# Antibody recognition of ArsD

A loop tyrosine, lying just beyond a helix, marks this site on ArsD, the arsenical resistance operon trans-acting repressor from Trichococcus. Both chains of the starting antibody Fv gather around its ring.

Target sequence: MDIEYYVFDKTNAQSEKVEVAIEIMRSLSMYKDLFKDSNNYFLYSLKHSQKEFKENKDVWNLIETHGMDILPVVCIDKKIYKTKDVLSVEEMGALTNSAISYQIDDTSS

Starting design: VH: QVQLVQSGAEVKKPGASVKVSCKASGYTSIFIVDHWVRQAPGQGLEWMGYIFPTSGNTKYNEKFRGKATMTSDTSASTAYMELSSLRSDDTAVYYCARRNMLNGSMAYWGQGTTVTVSS VL: DIVMTQSPSTLSASVGDRVTITCKASQDVDEEVAWYQQKPGKAPKLLISDASKLESGVPSRFSGSGSGTEFTLTISSLQPDDFATYFCQQHEKFPFTFGQGTKLEIK

Predicted complex (target, then binder):
């Protein structure tokens, strides 16, 4: 399954939770074969991935008609799955049939 | 708190091998990747590669491919790096570092292991 | 490989000074730059991640900025504990690469 995030910029996230979710996706796309699953993970930012944005006509049309506030956009197997949001941990697990999760280091000393 | 404790200093002759260990203690996450970094005497830092402990998947800086072999033992919370066919220019401090994938940076470092290769 | 070039190589300054260290990447690294402090005989210590994100427990006199190819580390009011060597590091592409270091010395 191809999971694609289209984002404006990781620093322009709606919340700290969304910012963390974007960074997890960057890590999954950077560390190839981190999990031995059949999924491919892609993170595209408008600043650095303009080609990929314009090549996805559905995403580009959403931006042209609704503006930048439509971001982030999630695509699953090249189809728009979610707008103005990212996948939750629960959604990611359910869609990928994997134990993909993150733990925030919660050890306050 | 996370701590990385490395094995002690080693003095080796050219042609020998050495295995450096890096034991982690404290809280553990599945989004942790163990990196190895070297620092030759009086010089800067060089990234050697990483190992993902849960799968054993590795990536090497091509400069160190064939020189370094990274492994892990998850039951012992220990990462290893073996250097083979040692030469005098392998003399350096070798660090393990643990990257927190949530912020993309190496926040936890071992104390370093000095490997000295001399005839 | 992405080359990270720091300037200056050595910086002499006094307690209370404002100092700036610059790091230039040979190609665009977005905001994927970290800054480390290293004292003699010690491991590097992470100060800044993602160009500007202050690591927990690091004094607020440290700040970072930049995007693309040019990055700065600033210490707003130098303290005695800040005399060390500083490294930038890009984490956009493998292999990760470090700047050559900037030694900050007492004047």
């Amino acid at each position: 399954m191809d999971i694609e995030y289209y984002v404006f910029d990781k620093t322009n996230a709606q919340s700290e939770k969304v910012e963390v979710a974007i960074e997890i996706m960057r890590s999954l796309s950077m560390y190839k074969d981190l999990f031995k699953d059949s999924n491919n993970y892609f993170l595209y930012s408008l600043k650095h991935s303009q080609k990929e944005f314009k090549e996805n006509k559905d995403v580009w049309n959403l931006i042209e008609t609704h503006g930048m506030d439509i971001l982030p956009v999630v695509c699953i197997d090249k189809k728009i799955y979610k707008t103005k949001d990212v996948l939750s941990v629960e959604e990611m697990g359910a869609l990928t049939n994997s134990a993909i999760s993150y733990q925030i280091d919660d050890t306050s000393s | 708190q996370v701590q990385l404790v490395q094995s002690g200093a080693e003095v080796k002759k050219p042609g020998a091998s050495v295995k450096v260990s890096c034991k982690a203690s404290g809280y553990t996450s599945i989004f942790i990747v163990d990196h190895w970094v070297r620092q030759a005497p009086g010089q800067g830092l060089e990234w050697m590669g990483y190992i993902f402990p849960t799968s054993g998947n590795t990536k090497y800086n091509e400069k160190f491919r064939g020189k370094a072999t990274m492994t892990s033992d998850t039951s012992a919370s220990t990462a290893y790096m073996e250097l083979s066919s040692l030469r005098s220019d392998d003399t350096a401090v070798y660090y393990c570092a643990r990257r927190n994938m949530l912020n993309g940076s190496m926040a936890y470092w071992g104390q370093g292991t000095t490997v000295t290769v001399s005839s | 490989d992405i080359v990270m070039t720091q300037s200056p190589s050595t910086l002499s300054a006094s307690v209370g000074d404002r100092v700036t260290i610059t790091c230039k990447a040979s190609q665009d690294v977005d905001e994927e730059v970290a800054w480390y402090q290293q004292k003699p005989g010690k491991a590097p210590k992470l100060l800044i991640s993602d160009a500007s994100k202050l690591e927990s427990g690091v004094p607020s006199r440290f700040s970072g900025s930049g995007s693309g190819t040019e990055f700065t580390l600033t210490i707003s009011s130098l303290q005695p504990d800040d005399f060390a060597t500083y490294f930038c590091q890009q984490h956009e592409k493998f292999p990760f690469t470090f700047g050559q270091g900037t030694k900050l010395e007492i004047k």

All structures and effects here are computed rather than measured, each effect coming from a comparison of predicted interfaces. Numbering runs sequentially along each chain and follows no antibody scheme. Binder residues are marked VH or VL, and all others belong to the target.

At the start, the tyrosine, Tyr31, hydrogen-bonds to VH His35 and VH Arg99. Nearby Met30, Leu34 and Phe35 offer nonpolar surface, while Arg26, Lys47 and His48 face acidic residues of VL.

1. VL p.Phe96Leu, in CDR-L3, is predicted to bind worse than the starting design. The original ring rests on Met30, and the variant yields no reliable pose. Aromatic faces pair well with methionine's polarizable sulfur, so the smaller, aliphatic leucine may be a poorer partner. The phenylalanine stays.

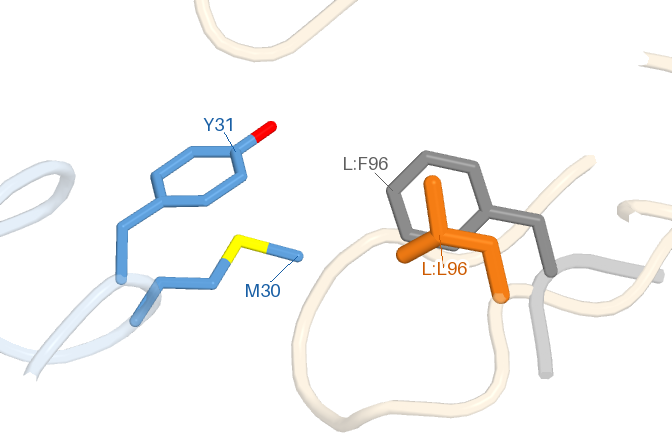
VL p.Phe96Leu beside Met30 and Tyr31, with the old side chain gray, the new one orange and target residues blue. Only one of the repeated predictions is pictured each time, with dashes for its possible hydrogen bonds; the description keeps to bonds found in a majority of the models.

2. Combining VH p.Arg99Val and VH p.Met101Tyr in CDR-H3 lowers predicted affinity, and neither is kept. VH Arg99 both hydrogen-bonds to Tyr31 and lies against it, while VH Met101 fits among Ser27, Tyr31 and Leu34. The model cannot place the variant with confidence. Valine lacks a hydrogen-bonding side chain and tyrosine may be too bulky, but their effects cannot be separated.

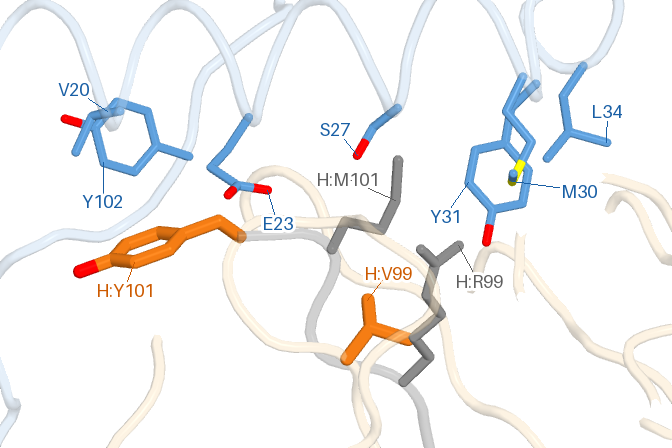
VH p.Arg99Val and VH p.Met101Tyr, with target residues including Ser27, Met30, Tyr31 and Leu34.

3. VH p.Met101Leu is a better predicted binder and becomes the best design so far. Like methionine, leucine touches Ser27, Tyr31 and Leu34, and its backbone hydrogen-bonds to Ser27. VH His35 now also packs against Tyr31. A less flexible side chain of similar volume plausibly fills the same space at a lower cost in ordering.

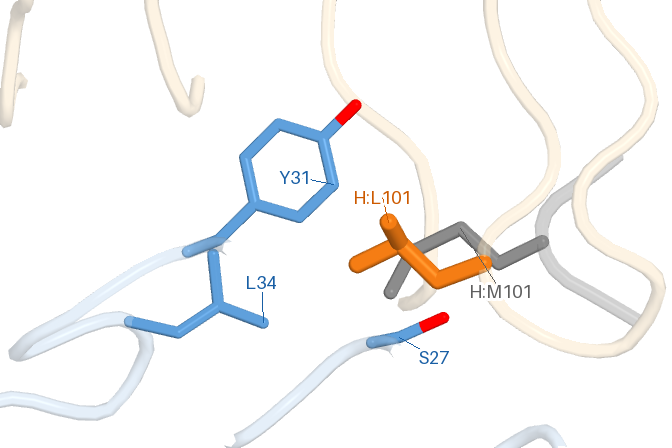
VH p.Met101Leu among Ser27, Tyr31 and Leu34.

4. With VL p.Phe94Met in CDR-L3, the antibody is less likely to bind, by the model, so phenylalanine remains. Its ring spans Met30 and Tyr31. The variant's contacts are uncertain, but a flexible thioether probably covers these two residues less well than a broad, rigid face.

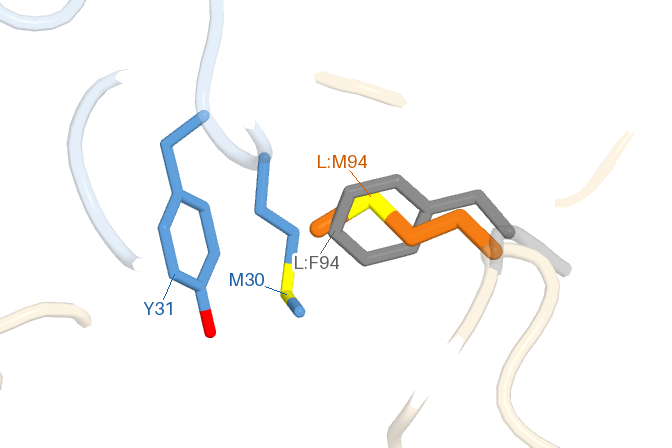
VL p.Phe94Met next to Met30 and Tyr31.

5. The variant pairing VH p.Phe31Arg in CDR-H1 with VH p.Tyr50Thr in CDR-H2 is expected to be a much weaker binder and is dropped. In the best design so far, VH Phe31 contacts Phe35 and Gln103, and VH Tyr50 leans on Tyr31. No dependable pose emerges once both rings are gone. A charge beside nonpolar surface, less cover for Tyr31, or both could be responsible.

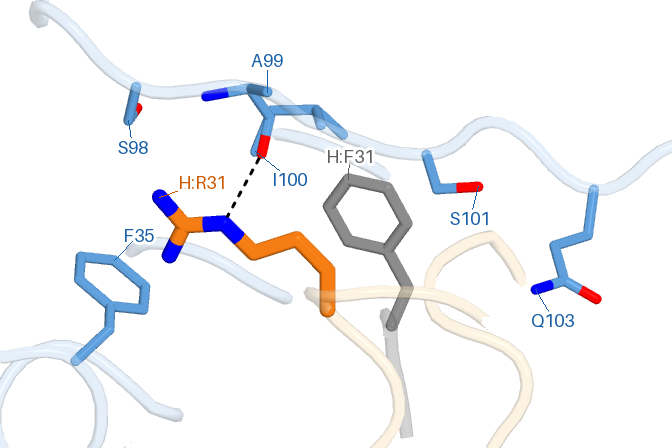
VH p.Phe31Arg, with target residues including Phe35, Ile100, Ser101 and Gln103.

6. Predicted affinity is lower with VL p.Phe96Ser, which is set aside. The ring that meets Met30 gives way to a small polar group, and the binding arrangement becomes uncertain. Since leucine also falls short here, the position appears to need size or aromaticity as well as hydrophobicity.

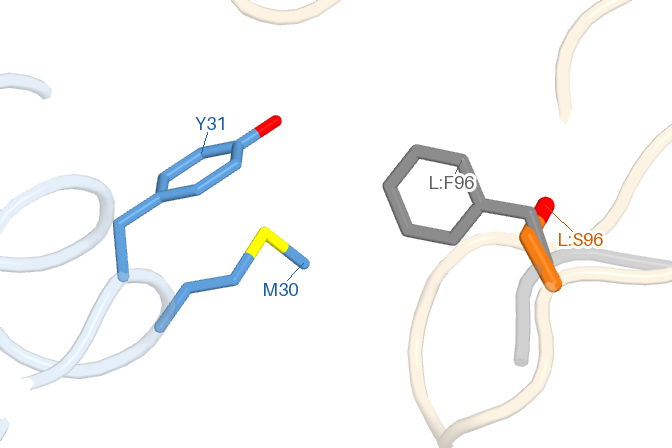
VL p.Phe96Ser laid onto the earlier design's pose, beside Met30 and Tyr31.

7. VL p.Asp50Glu, in CDR-L2, is predicted to bind far worse and is not retained. The aspartate forms a salt bridge with Lys10 while sitting close to the like-charged Glu23. An extra methylene might upset this balance of attraction and repulsion, although there is no trustworthy pose to confirm it.

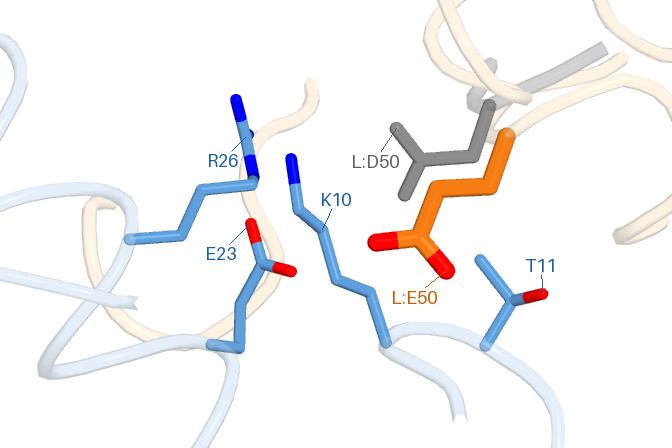
VL p.Asp50Glu near Lys10, Thr11, Glu23 and Arg26.

8. VL p.Asp30Glu, in CDR-L1, gives higher predicted affinity and is carried forward. The side chain stays against His48 but exchanges its hydrogen bond to that residue for a salt bridge with Lys10. Elsewhere, VL Asp50 gains a salt bridge with Arg26. The longer reach may let the carboxylate sit more comfortably in this basic patch.

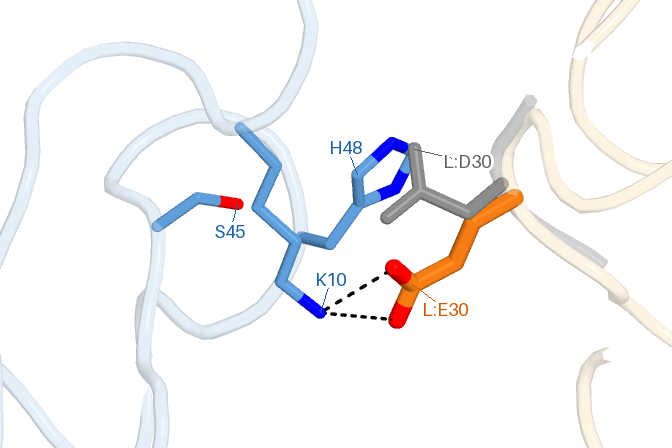
VL p.Asp30Glu with Lys10, Ser45 and His48.

9. VH p.Asn103Arg, in CDR-H3, leaves predicted affinity essentially unchanged. Asparagine and arginine both merely graze Glu23, so the added positive charge forms no salt bridge, which probably explains its lack of effect. The best design so far keeps asparagine.

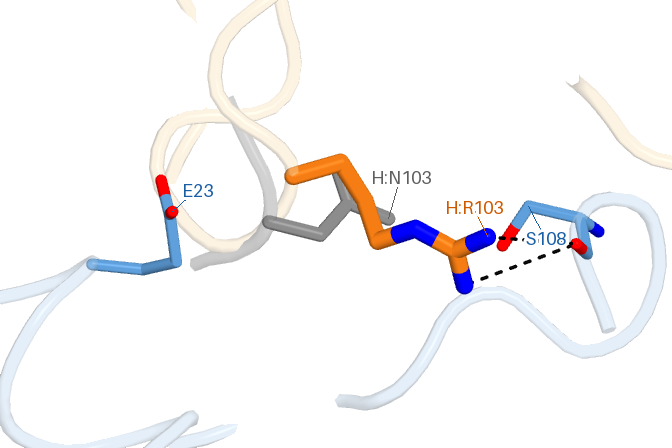
VH p.Asn103Arg with Glu23 and Ser108.

10. Together, VH p.Phe52Tyr in CDR-H2 and VL p.Glu32Tyr in CDR-L1 make a better predicted binder, and both are kept. Either ring at VH position 52 lies on Leu34 and Phe35. VL Tyr32 gives up the glutamate's salt bridge to Arg26 but still packs against that residue, and also against Lys10 and Thr11. VL Asp50 loses its own bridge to Arg26. Meanwhile, VH Ile30 reaches Ile100, VL Lys53 hydrogen-bonds to the Thr11 backbone, and the VL His91 backbone hydrogen-bonds to Arg26. Broader packing and new hydrogen bonds seem to outweigh the lost ion pairs, though neither substitution can be credited alone.

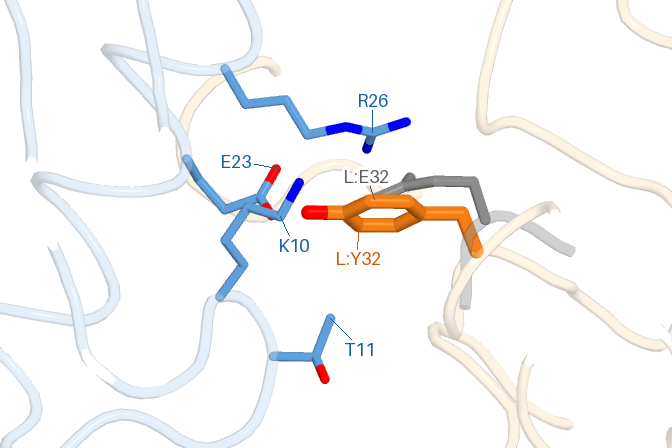
VL p.Glu32Tyr among Lys10, Thr11, Glu23 and Arg26.

11. VH p.Asn103Arg combined with VL p.His91Arg, in CDR-L3, is expected to be a weaker binder, and neither is adopted. VH Arg103 hydrogen-bonds to Ser109, where asparagine only brushes Glu23. VL Arg91 keeps the backbone bond to Arg26 and pairs with Glu23, but replaces histidine's other hydrogen bond to Arg26 with a close approach of like charges. VH Arg99 gains a salt bridge to Glu23 and a hydrogen bond to Ser27. Crowding positive charge around Arg26 may outweigh these gains, although the VL substitution is not tested alone.

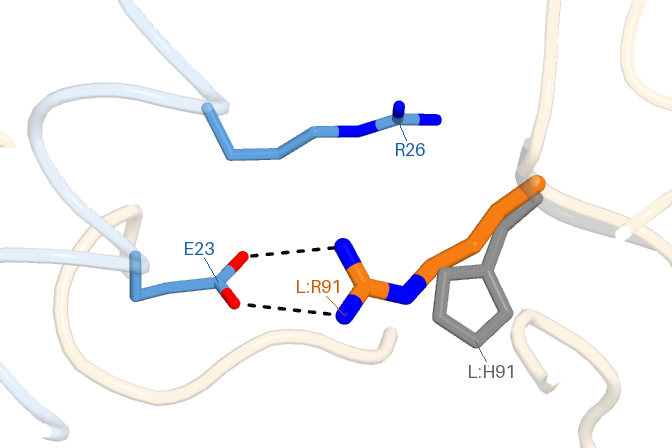
VL p.His91Arg beside Glu23 and Arg26.

12. VH p.Arg99Gln is a poorer predicted binder, so arginine stays. Glutamine preserves the hydrogen bond and packing with Tyr31, and even removes a like charge near Arg26. Elsewhere, VH Ile30 loses touch with Ile100. The local contacts do not explain the decline.

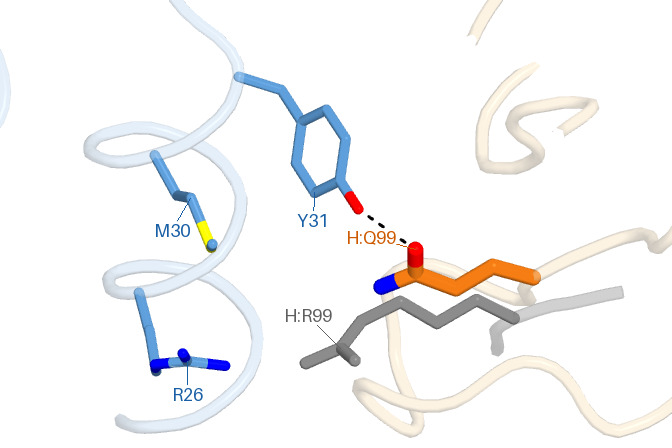
VH p.Arg99Gln with Arg26, Met30 and Tyr31.

13. VL p.Phe96Leu, now made in the best design so far, is again predicted to bind worse and is discarded. This time the contacts can be read: leucine scarcely reaches Met30, and VH Ile30 parts from Ile100. This supports the inference that Met30 needs the full ring.

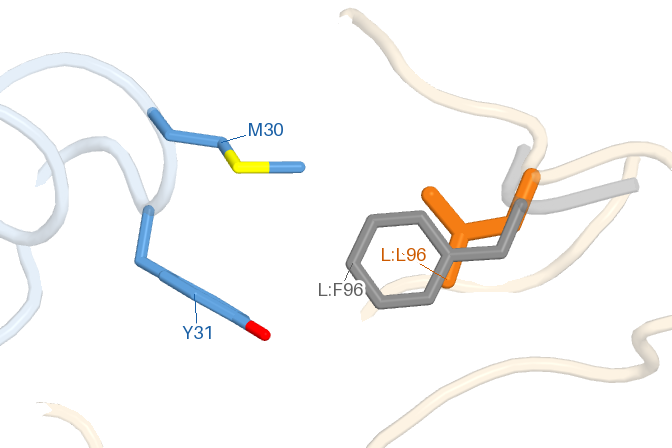
VL p.Phe96Leu next to Met30 and Tyr31.

14. The reversion VL p.Glu30Asp has far lower predicted affinity, and glutamate is retained. Yet aspartate keeps the Lys10 salt bridge and His48 packing and adds a hydrogen bond to His48, while VH Arg99 gains a salt bridge with Glu23. These contacts do not account for the loss. Glutamate is preferred in both directions of the exchange, evidently for more than the mere presence of a bridge to Lys10.

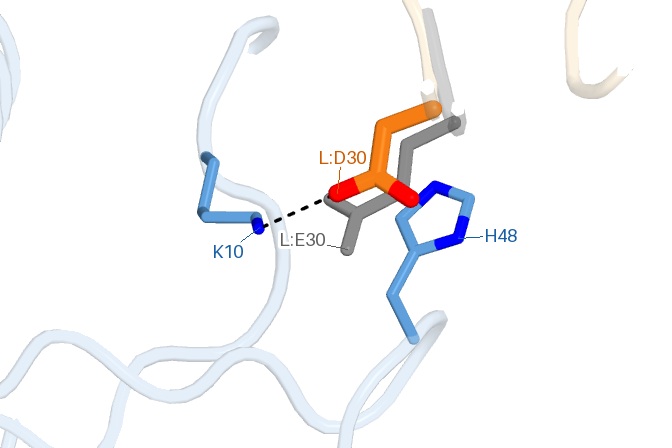
VL p.Glu30Asp with Lys10 and His48.

15. With VH p.Ser29Gly in CDR-H1 and VH p.Asn57Thr in CDR-H2, the variant is less likely to bind, by the model, and is not kept. VH Ser29 rests on Ile104, whereas glycine only skims Ser101. VH Asn57 hydrogen-bonds to the Asp33 backbone, whereas threonine lies against Leu34. Reduced packing, a looser loop or the missing hydrogen bond could each contribute.

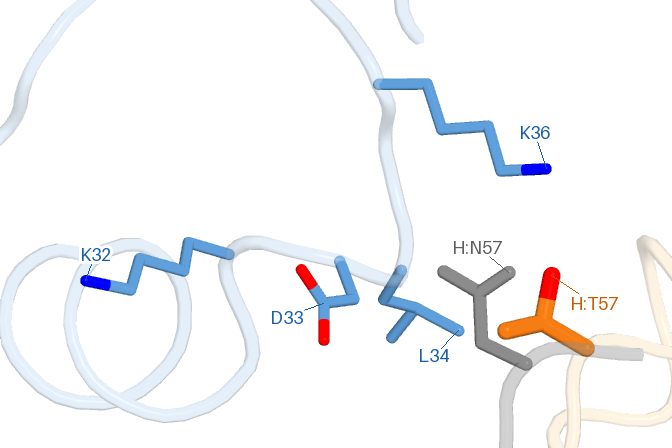
VH p.Asn57Thr near Lys32, Asp33, Leu34 and Lys36.

The best design overall is variant 10, carrying VH p.Phe52Tyr, VH p.Met101Leu, VL p.Asp30Glu and VL p.Glu32Tyr. It is predicted to bind far better than the start, with moderate confidence in the modelled interface.

Final design: VH: QVQLVQSGAEVKKPGASVKVSCKASGYTSIFIVDHWVRQAPGQGLEWMGYIYPTSGNTKYNEKFRGKATMTSDTSASTAYMELSSLRSDDTAVYYCARRNLLNGSMAYWGQGTTVTVSS VL: DIVMTQSPSTLSASVGDRVTITCKASQDVEEYVAWYQQKPGKAPKLLISDASKLESGVPSRFSGSGSGTEFTLTISSLQPDDFATYFCQQHEKFPFTFGQGTKLEIK

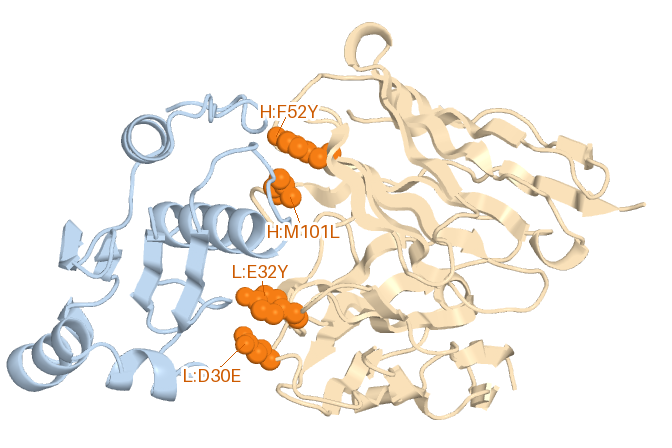
The final complex, with the target pale blue, the binder pale orange and side chains that differ from the start as orange spheres.

The predictions favor a binder that encloses Met30 and Tyr31. This means aromatic rings at VL Phe94 and VL Phe96, probably also VH Tyr50, hydrogen-bonding partners at VH His35 and VH Arg99, and a compact aliphatic side chain at VH Leu101. Beyond this core, VH Tyr52 covers Leu34 and Phe35, while VH Phe31 and VH Leu102 meet the stretch from Ile100 to Ile104. Around Lys10 and Arg26, length matters as well as charge: the model prefers glutamate at VL position 30, aspartate at VL position 50 and, at least alongside VH Tyr52, tyrosine at VL position 32. The predictions argue against shrinking the core rings, replacing VH Arg99 or, more tentatively, adding positive charge beside Arg26.